Designing a binder for the RNase H type-1 domain of an archaeal protein

The target is an RNase H type-1 domain-containing protein from Archaea; domains of this family typically cut the RNA strand of RNA-DNA hybrids. The site poses a mixed chemical problem. Much of its surface is positively charged, with lysines and arginines spread over strands and loops, so a binder needs negative charge in the right places. Between those charges lie tryptophans and other nonpolar groups, which want to be covered by something greasy or aromatic. Exposed backbone in a nearby loop adds polar groups that can be hydrogen-bonded. A good binder has to serve all three at once.

The binder is an 86-residue minibinder built from three helices. Helices 1 and 2 make most of the contact, and helix 3 sits largely at the edge. All structures and outcomes described here are computed; none has been tested by experiment.

Target sequence: MQVFYIDGQSQGNEQNSLPRKAKIAIAYAESYPVDPGKFRIYWQPIGDRTNNEAEYYALLKALELIAEKVEGKVPGSIGGALVRSDSKLVVNQVNGEWRVEDERLLELSSQARAVIEKLGSIRLEWVPREENYAGLWLEGKLRPFSVERLREQPAKPSGLS

Starting binder sequence: MSEEERFEFLLEDLIERLPIIIENQVEEFLVELYEKGRTMDPREIFREFIEDLAWFLGSAIQDFLRRVARGGGAPTEEEEEERRRQ

In the starting model, binder W55 and F56 on helix 2 cover the middle of the site. W55 lies against target Q9, Q11, K21, K23 and L138, while F56 lies against K23, W43, W137 and L138. Around them, binder acids pair with target bases: E23 with R143, E32 with R151, E48 with R149, and D52 with K23 and R149. Binder R17 reaches the target loop around G140. This design is the first reference; each variant below is built on the reference of the moment.

The first variant carries one edit, K36->N, near the end of helix 1. Once it is adopted, the binder is predicted to bind the target more tightly, and it becomes the reference. K36 sits close to target R151, positive facing positive; N36 makes no steady contact. Relief of that repulsion is a plausible reason. The pose also shifts: the N24 side chain now hydrogen-bonds to the backbone of L142 and E28 bonds to W43, while D52 loses its salt bridge with K23.

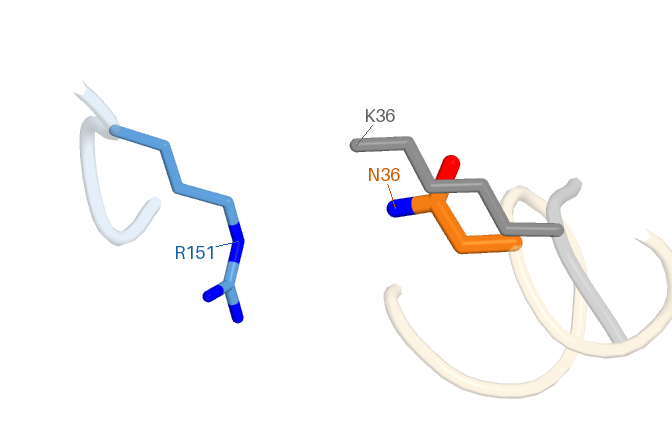
Close-up of K36->N, with the old side chain in gray, the new one in orange and target residue R151 in blue. Each close-up shows one of several predicted models, with close polar atoms joined by dashes; only those that persist from model to model count as bonds in the text.

The next variant pairs M40->I, in the loop after helix 1, with S59->N on helix 2. When you put both into the binder, predicted affinity for the target falls, and the reference stays. Residue 40 has no steady target contact before or after. S59 hydrogen-bonds to target Q11 and K23; N59 bonds instead to Q9 and, through its side chain, to the backbone of L138. The pose shifts again, restoring the D52 salt bridge with K23 but losing the N24 bond to L142. With gains and losses on both sides, the contacts do not settle which edit matters.

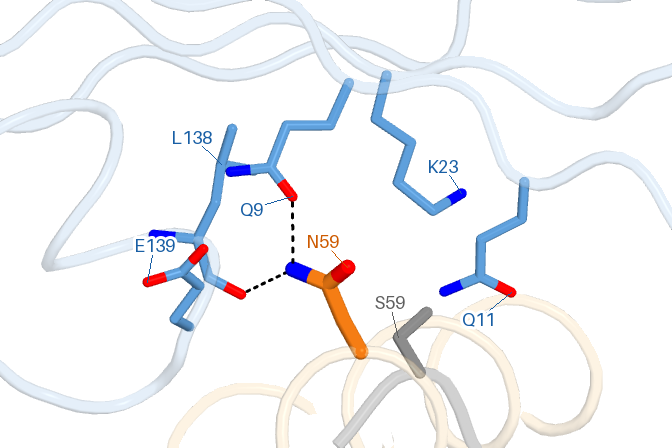
Close-up of S59->N with target residues Q9, Q11, K23, L138 and E139.

S59->N returns in the next variant, this time with E32->D on helix 1. Benchmarked against the reference, the pair is predicted to rank far lower for binding, so the reference is unchanged. D32 keeps the salt bridge with target R151, and N59 makes the same new bonds as in the previous variant. E48 no longer packs against R149, and N24 again loses its bond to the L142 backbone. These are modest changes for so large a predicted drop, and the contacts do not fully explain it.

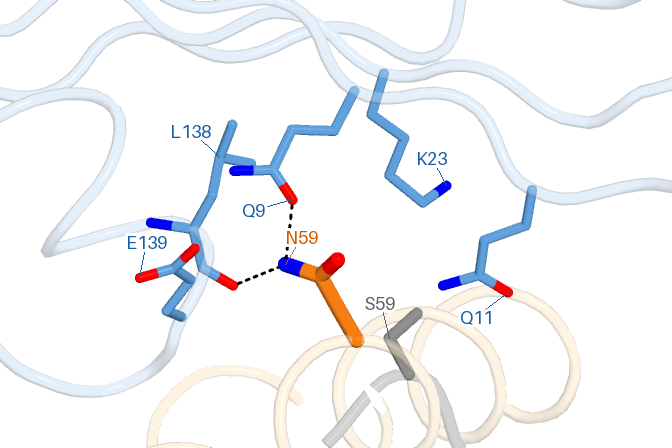
Close-up of S59->N, here combined with E32->D, with target residues Q9, Q11, K23, L138 and E139.

Scored next: I20->K on helix 1 with P42->A and E48->A on helix 2. Verdict: a large predicted loss. The reference stays. In it, I20 rests on target G140 and R143, and E48 forms salt bridges with R149 and R151, while P42 touches nothing steadily. The model finds no reliable way to dock the triple variant, so its new contacts cannot be read. One likely factor is charge: the variant adds a positive side chain near R143 and removes a negative one facing two arginines. The three edits cannot be separated.

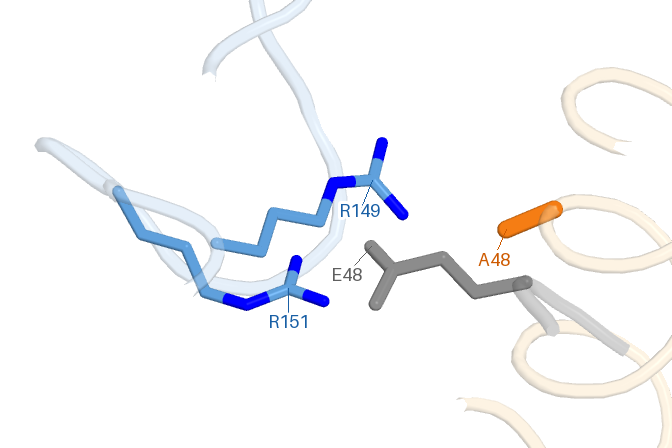
Close-up of E48->A with target residues R149 and R151.

The next variant joins E28->S on helix 1 with S59->N. Once both are adopted, the binder is predicted to bind the target more tightly, and this variant becomes the reference. E28 hydrogen-bonds to target W43 and to the backbone of R149, and also packs against W43, V147 and R149. The smaller S28 keeps only the bond and the packing at W43. N59 bonds to Q9. Elsewhere, N24 now packs against W137 and E27 against V147, though W55 gives up contacts with A22 and P45. The direct contacts at 28 shrink, so they do not account for the gain by themselves. S59->N has now appeared in both losing and winning company, which leaves its own effect open.

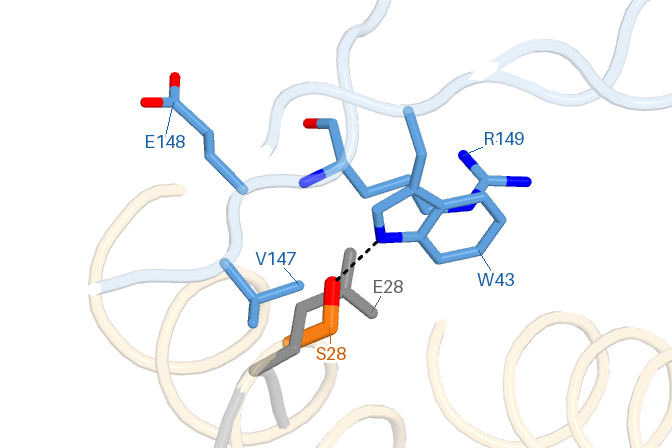
Close-up of E28->S with target residues W43, V147, E148 and R149.

Three edits come together next: E12->R and E23->A on helix 1, and Q62->N on helix 2. When you put them into the binder, predicted affinity for the target rises, and the variant becomes the reference. E23 has a salt bridge with target R143; A23 can only pack against it. Yet R143 is not left without a negative partner, because E27 now forms a salt bridge with it and N24 adds a hydrogen bond. That replacement may be why the loss of E23 is tolerated. Residue 12 has no steady contact in either form, and residue 62 only grazes Q11. E80 on helix 3 also picks up a salt bridge with R129. None of the three edits can be credited alone.

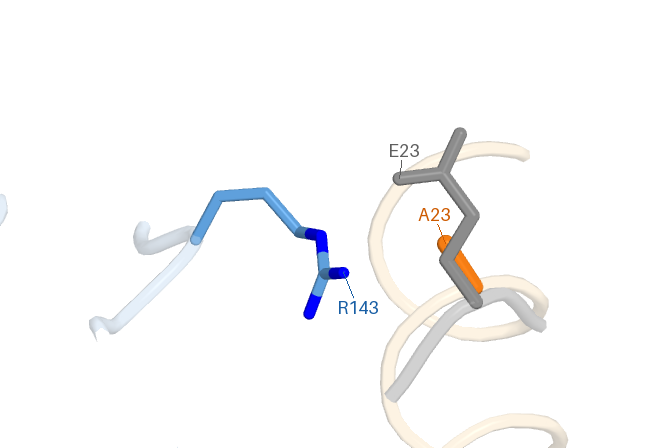
Close-up of E23->A with target residue R143.

The next variant shortens two acids, E32->D on helix 1 and E48->D on helix 2. Benchmarked against the reference, it is predicted to rank higher for binding, and it takes over as the reference. D32 keeps the salt bridge with target R151 but drops the packing against R149. D48 keeps its salt bridges with R149 and R151 and gains packing against R149. S28 now bonds through its side chain to the backbone of R149, and N24 packs against V147. At the edge, R83 and R84 lose hydrogen bonds to N51 and N52. Both edits preserve negative charge facing arginines, which probably helps the change to be accepted. E32->D sat in a much weaker variant earlier, so its effect seems to depend on its surroundings.

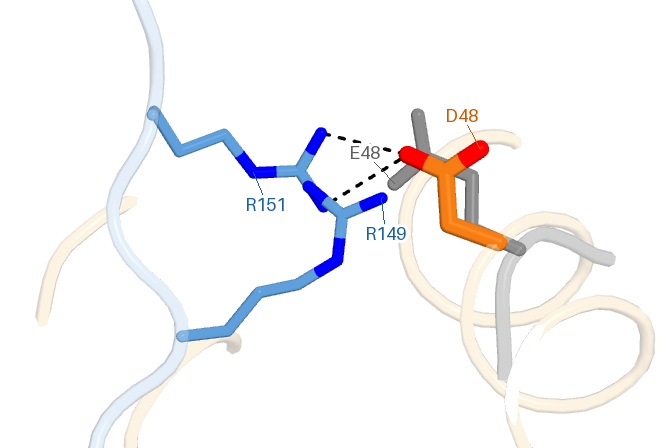
Close-up of E48->D with target residues R149 and R151.

Scored next: E27->Y on helix 1 with G58->E on helix 2. Verdict: neutral, by prediction, and the reference stays. E27 has a salt bridge with target R143, a side-chain bond to the backbone of V147, and packing against V147. Y27 trades these for packing against S146 and V147. E58 packs against Q11, which G58 only brushes. N24 loses its bond to R143. The tyrosine's larger nonpolar surface may offset the lost charge pairing, though E58 could also contribute.

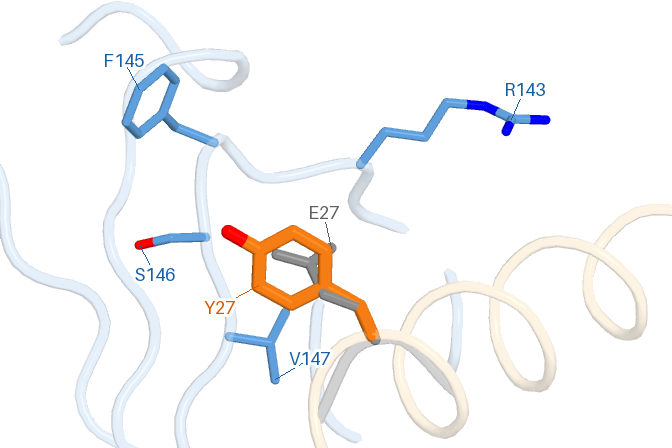
Close-up of E27->Y with target residues R143, F145, S146 and V147.

The next edit is R83->E on helix 3. Once it is adopted, the binder is predicted to bind the target about as before, so the reference is kept. Neither R83 nor E83 has a steady target contact. Even a full reversal of charge appears to matter little here, presumably because the side chain is not engaged with the target.

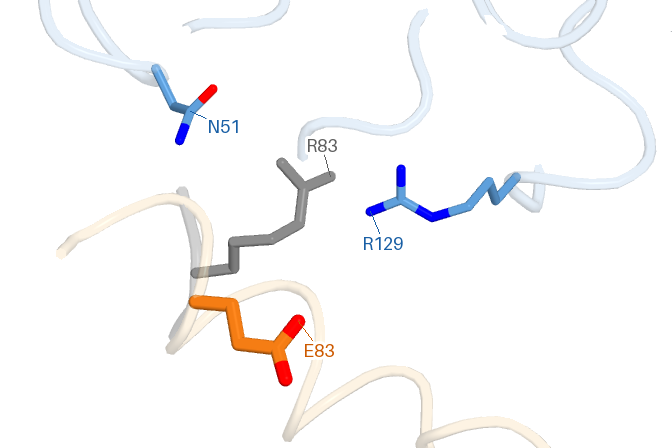
Close-up of R83->E with target residues N51 and R129.

The next variant combines V31->M on helix 1 with F56->P on helix 2. When you put both into the binder, predicted affinity for the target falls, and the reference stays. V31 only skims target V147 and E148, and M31 does little more than skim V147. The change at 56 is much bigger: F56 packs against K23, W43, W137 and L138, whereas P56 just grazes K23. The pose shifts, and D52 loses its salt bridge with K23. Loss of the aromatic ring from the tryptophan-lined patch is the likeliest reason, although V31->M is not ruled out.

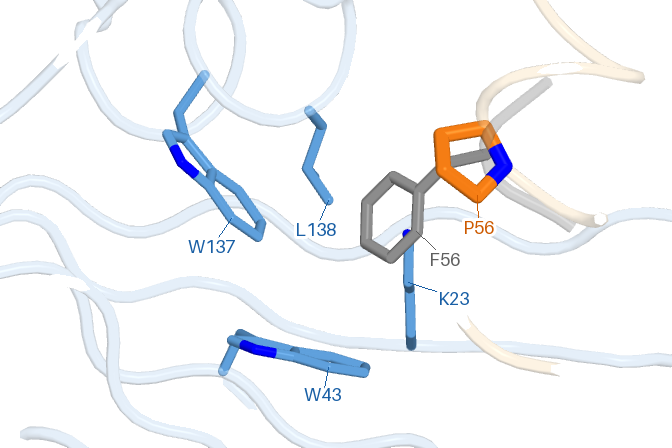
Close-up of F56->P with target residues K23, W43, W137 and L138.

Position 83 comes up again with R83->V. Benchmarked against the reference, this variant is predicted to rank equally for binding, and the reference stays. V83, like R83, makes no steady contact with the target. A salt bridge appears between binder R66 and target E14, with no visible benefit. A nonpolar side chain seems as acceptable here as a charged one, in keeping with a position that is not engaged.

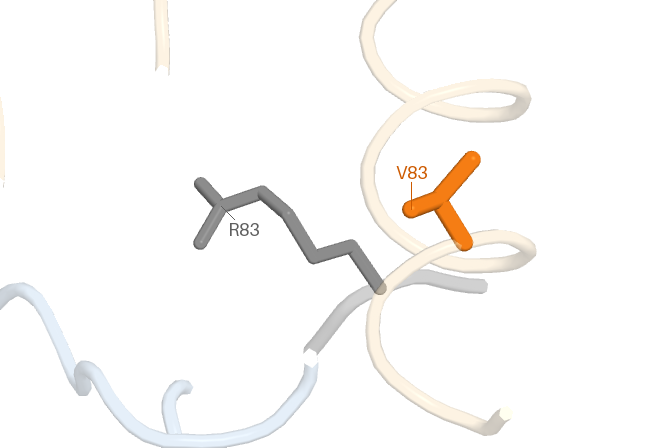
Close-up of R83->V, with the old binder laid onto the new pose and no target residue close enough to be drawn.

Scored next: E80->D with R83->K, both on helix 3. Verdict: predicted neutral, with no change of reference. Residue 80 has no steady contact in either form. K83 comes near target R129, a pairing of like charges, but the predicted binding hardly responds. This edge of the interface appears to carry little weight.

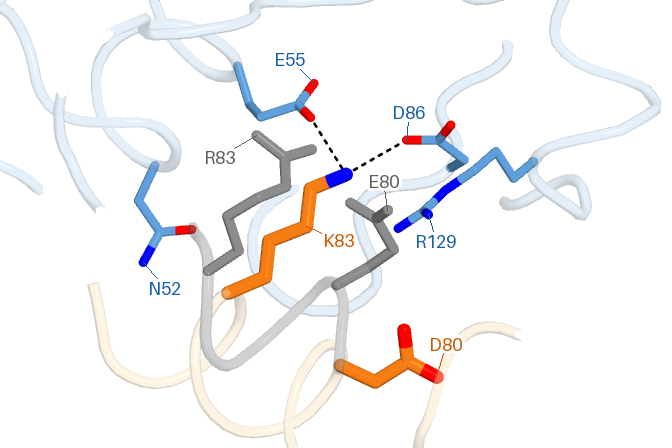
Close-up of R83->K and E80->D, with the old binder laid onto the new pose and target residues N52, E55, D86 and R129.

The next variant brings together R17->Q on helix 1, D48->N on helix 2 and E77->D on helix 3. Once all three are adopted, the binder is predicted to bind the target more loosely, and the reference stays. Q17 keeps the side-chain bond to the backbone of target E139 and the packing against K141, but loses G140. N48 still packs against R149 but has no salt bridge to R149 or R151. D77 comes close to E130, negative near negative. The missing charge at 48 is a reasonable suspect, but the three edits were not tried separately.

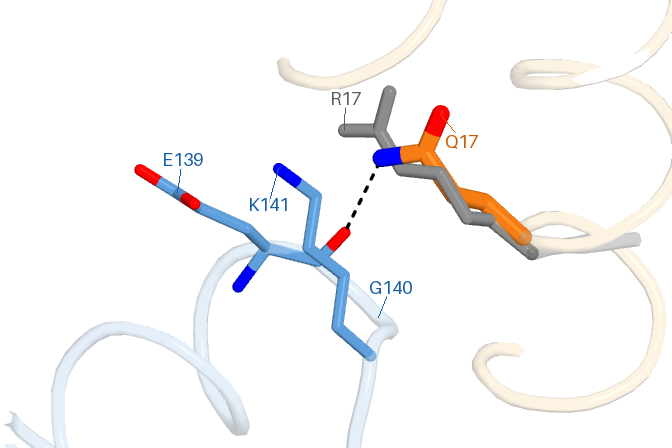
Close-up of R17->Q with target residues E139, G140 and K141.

A single edit follows at the center, F56->R. When you put it into the binder, predicted affinity for the target falls sharply, and the reference stays. R56 is not idle: its side chain bonds to the backbone of target W137 and L138 and packs against both. It no longer packs against K23 or W43, however, and A23, N24 and E27 all lose their contacts with R143. New hydrogen bonds do not make up for the lost aromatic side chain, it seems, which agrees with the weaker result for the variant containing P56.

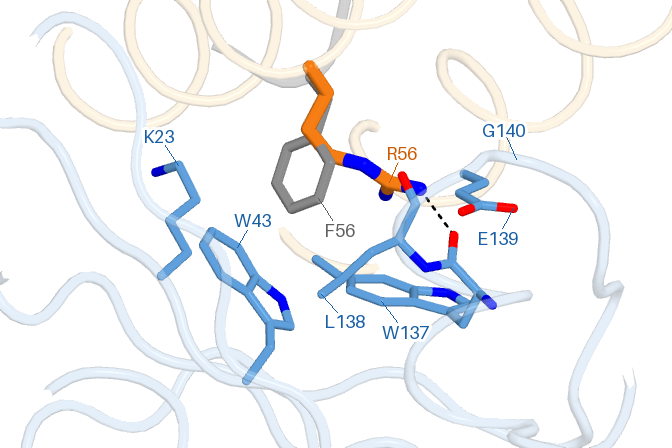
Close-up of F56->R with target residues K23, W43, W137, L138, E139 and G140.

The last variant combines D32->N on helix 1, D52->W on helix 2 and R85->W on helix 3. Benchmarked against the reference, it is predicted to rank far lower for binding. In the reference, D32 pairs with target R151, and D52 pairs with K23 and R149 while packing against K23 and W43. R85 has no steady contact. The model cannot place this variant dependably, so no new contacts can be trusted. Removing two negative charges from a basic surface is a likely contributor, but the edits cannot be told apart.

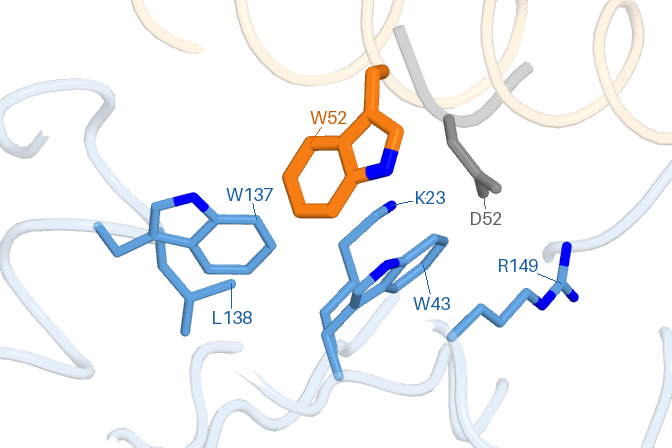
Close-up of D52->W with target residues K23, W43, W137, L138 and R149.

The overall best is therefore the variant that added E32->D and E48->D. It also carries K36->N, E28->S, S59->N, E12->R, E23->A and Q62->N, and is predicted to bind far better than the starting design.

Final binder sequence: MSEEERFEFLLRDLIERLPIIIANQVESFLVDLYENGRTMDPREIFRDFIEDLAWFLGNAINDFLRRVARGGGAPTEEEEEERRRQ

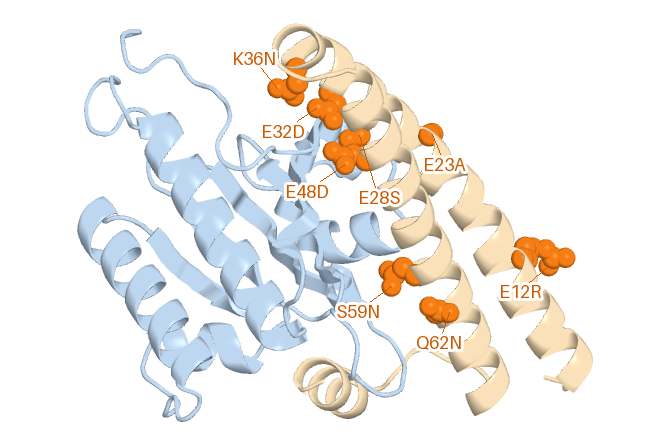
The whole final complex, with the target in pale blue, the binder in pale orange and the side chains that differ from the start shown as orange spheres.

What this target wants, as far as the predictions go, is an aromatic center ringed by negative charge. Position 56 gives the clearest lesson: keep phenylalanine against K23, W43, W137 and L138, since arginine alone costs a great deal and proline also appears in a weaker variant. W55 beside it makes broad contacts throughout, but was never edited. Around this center, the predictions favor acids at 32, 48 and 52, facing R151, R149 and K23. Aspartate serves at all three in the best design, while every variant that removes one of these charges is weaker, always alongside other edits. R143 also accepts a negative partner, and E27 can fill that role when 23 is alanine, although tyrosine at 27 gave an equal result alongside G58->E. Position 20 probably suits a nonpolar side chain, and R17 is worth keeping, but both rest on combined edits. Avoid lysine at 36, close to R151. The effect of S59->N depends on its companions, and position 83 tolerates almost anything, so effort is better spent on helices 1 and 2.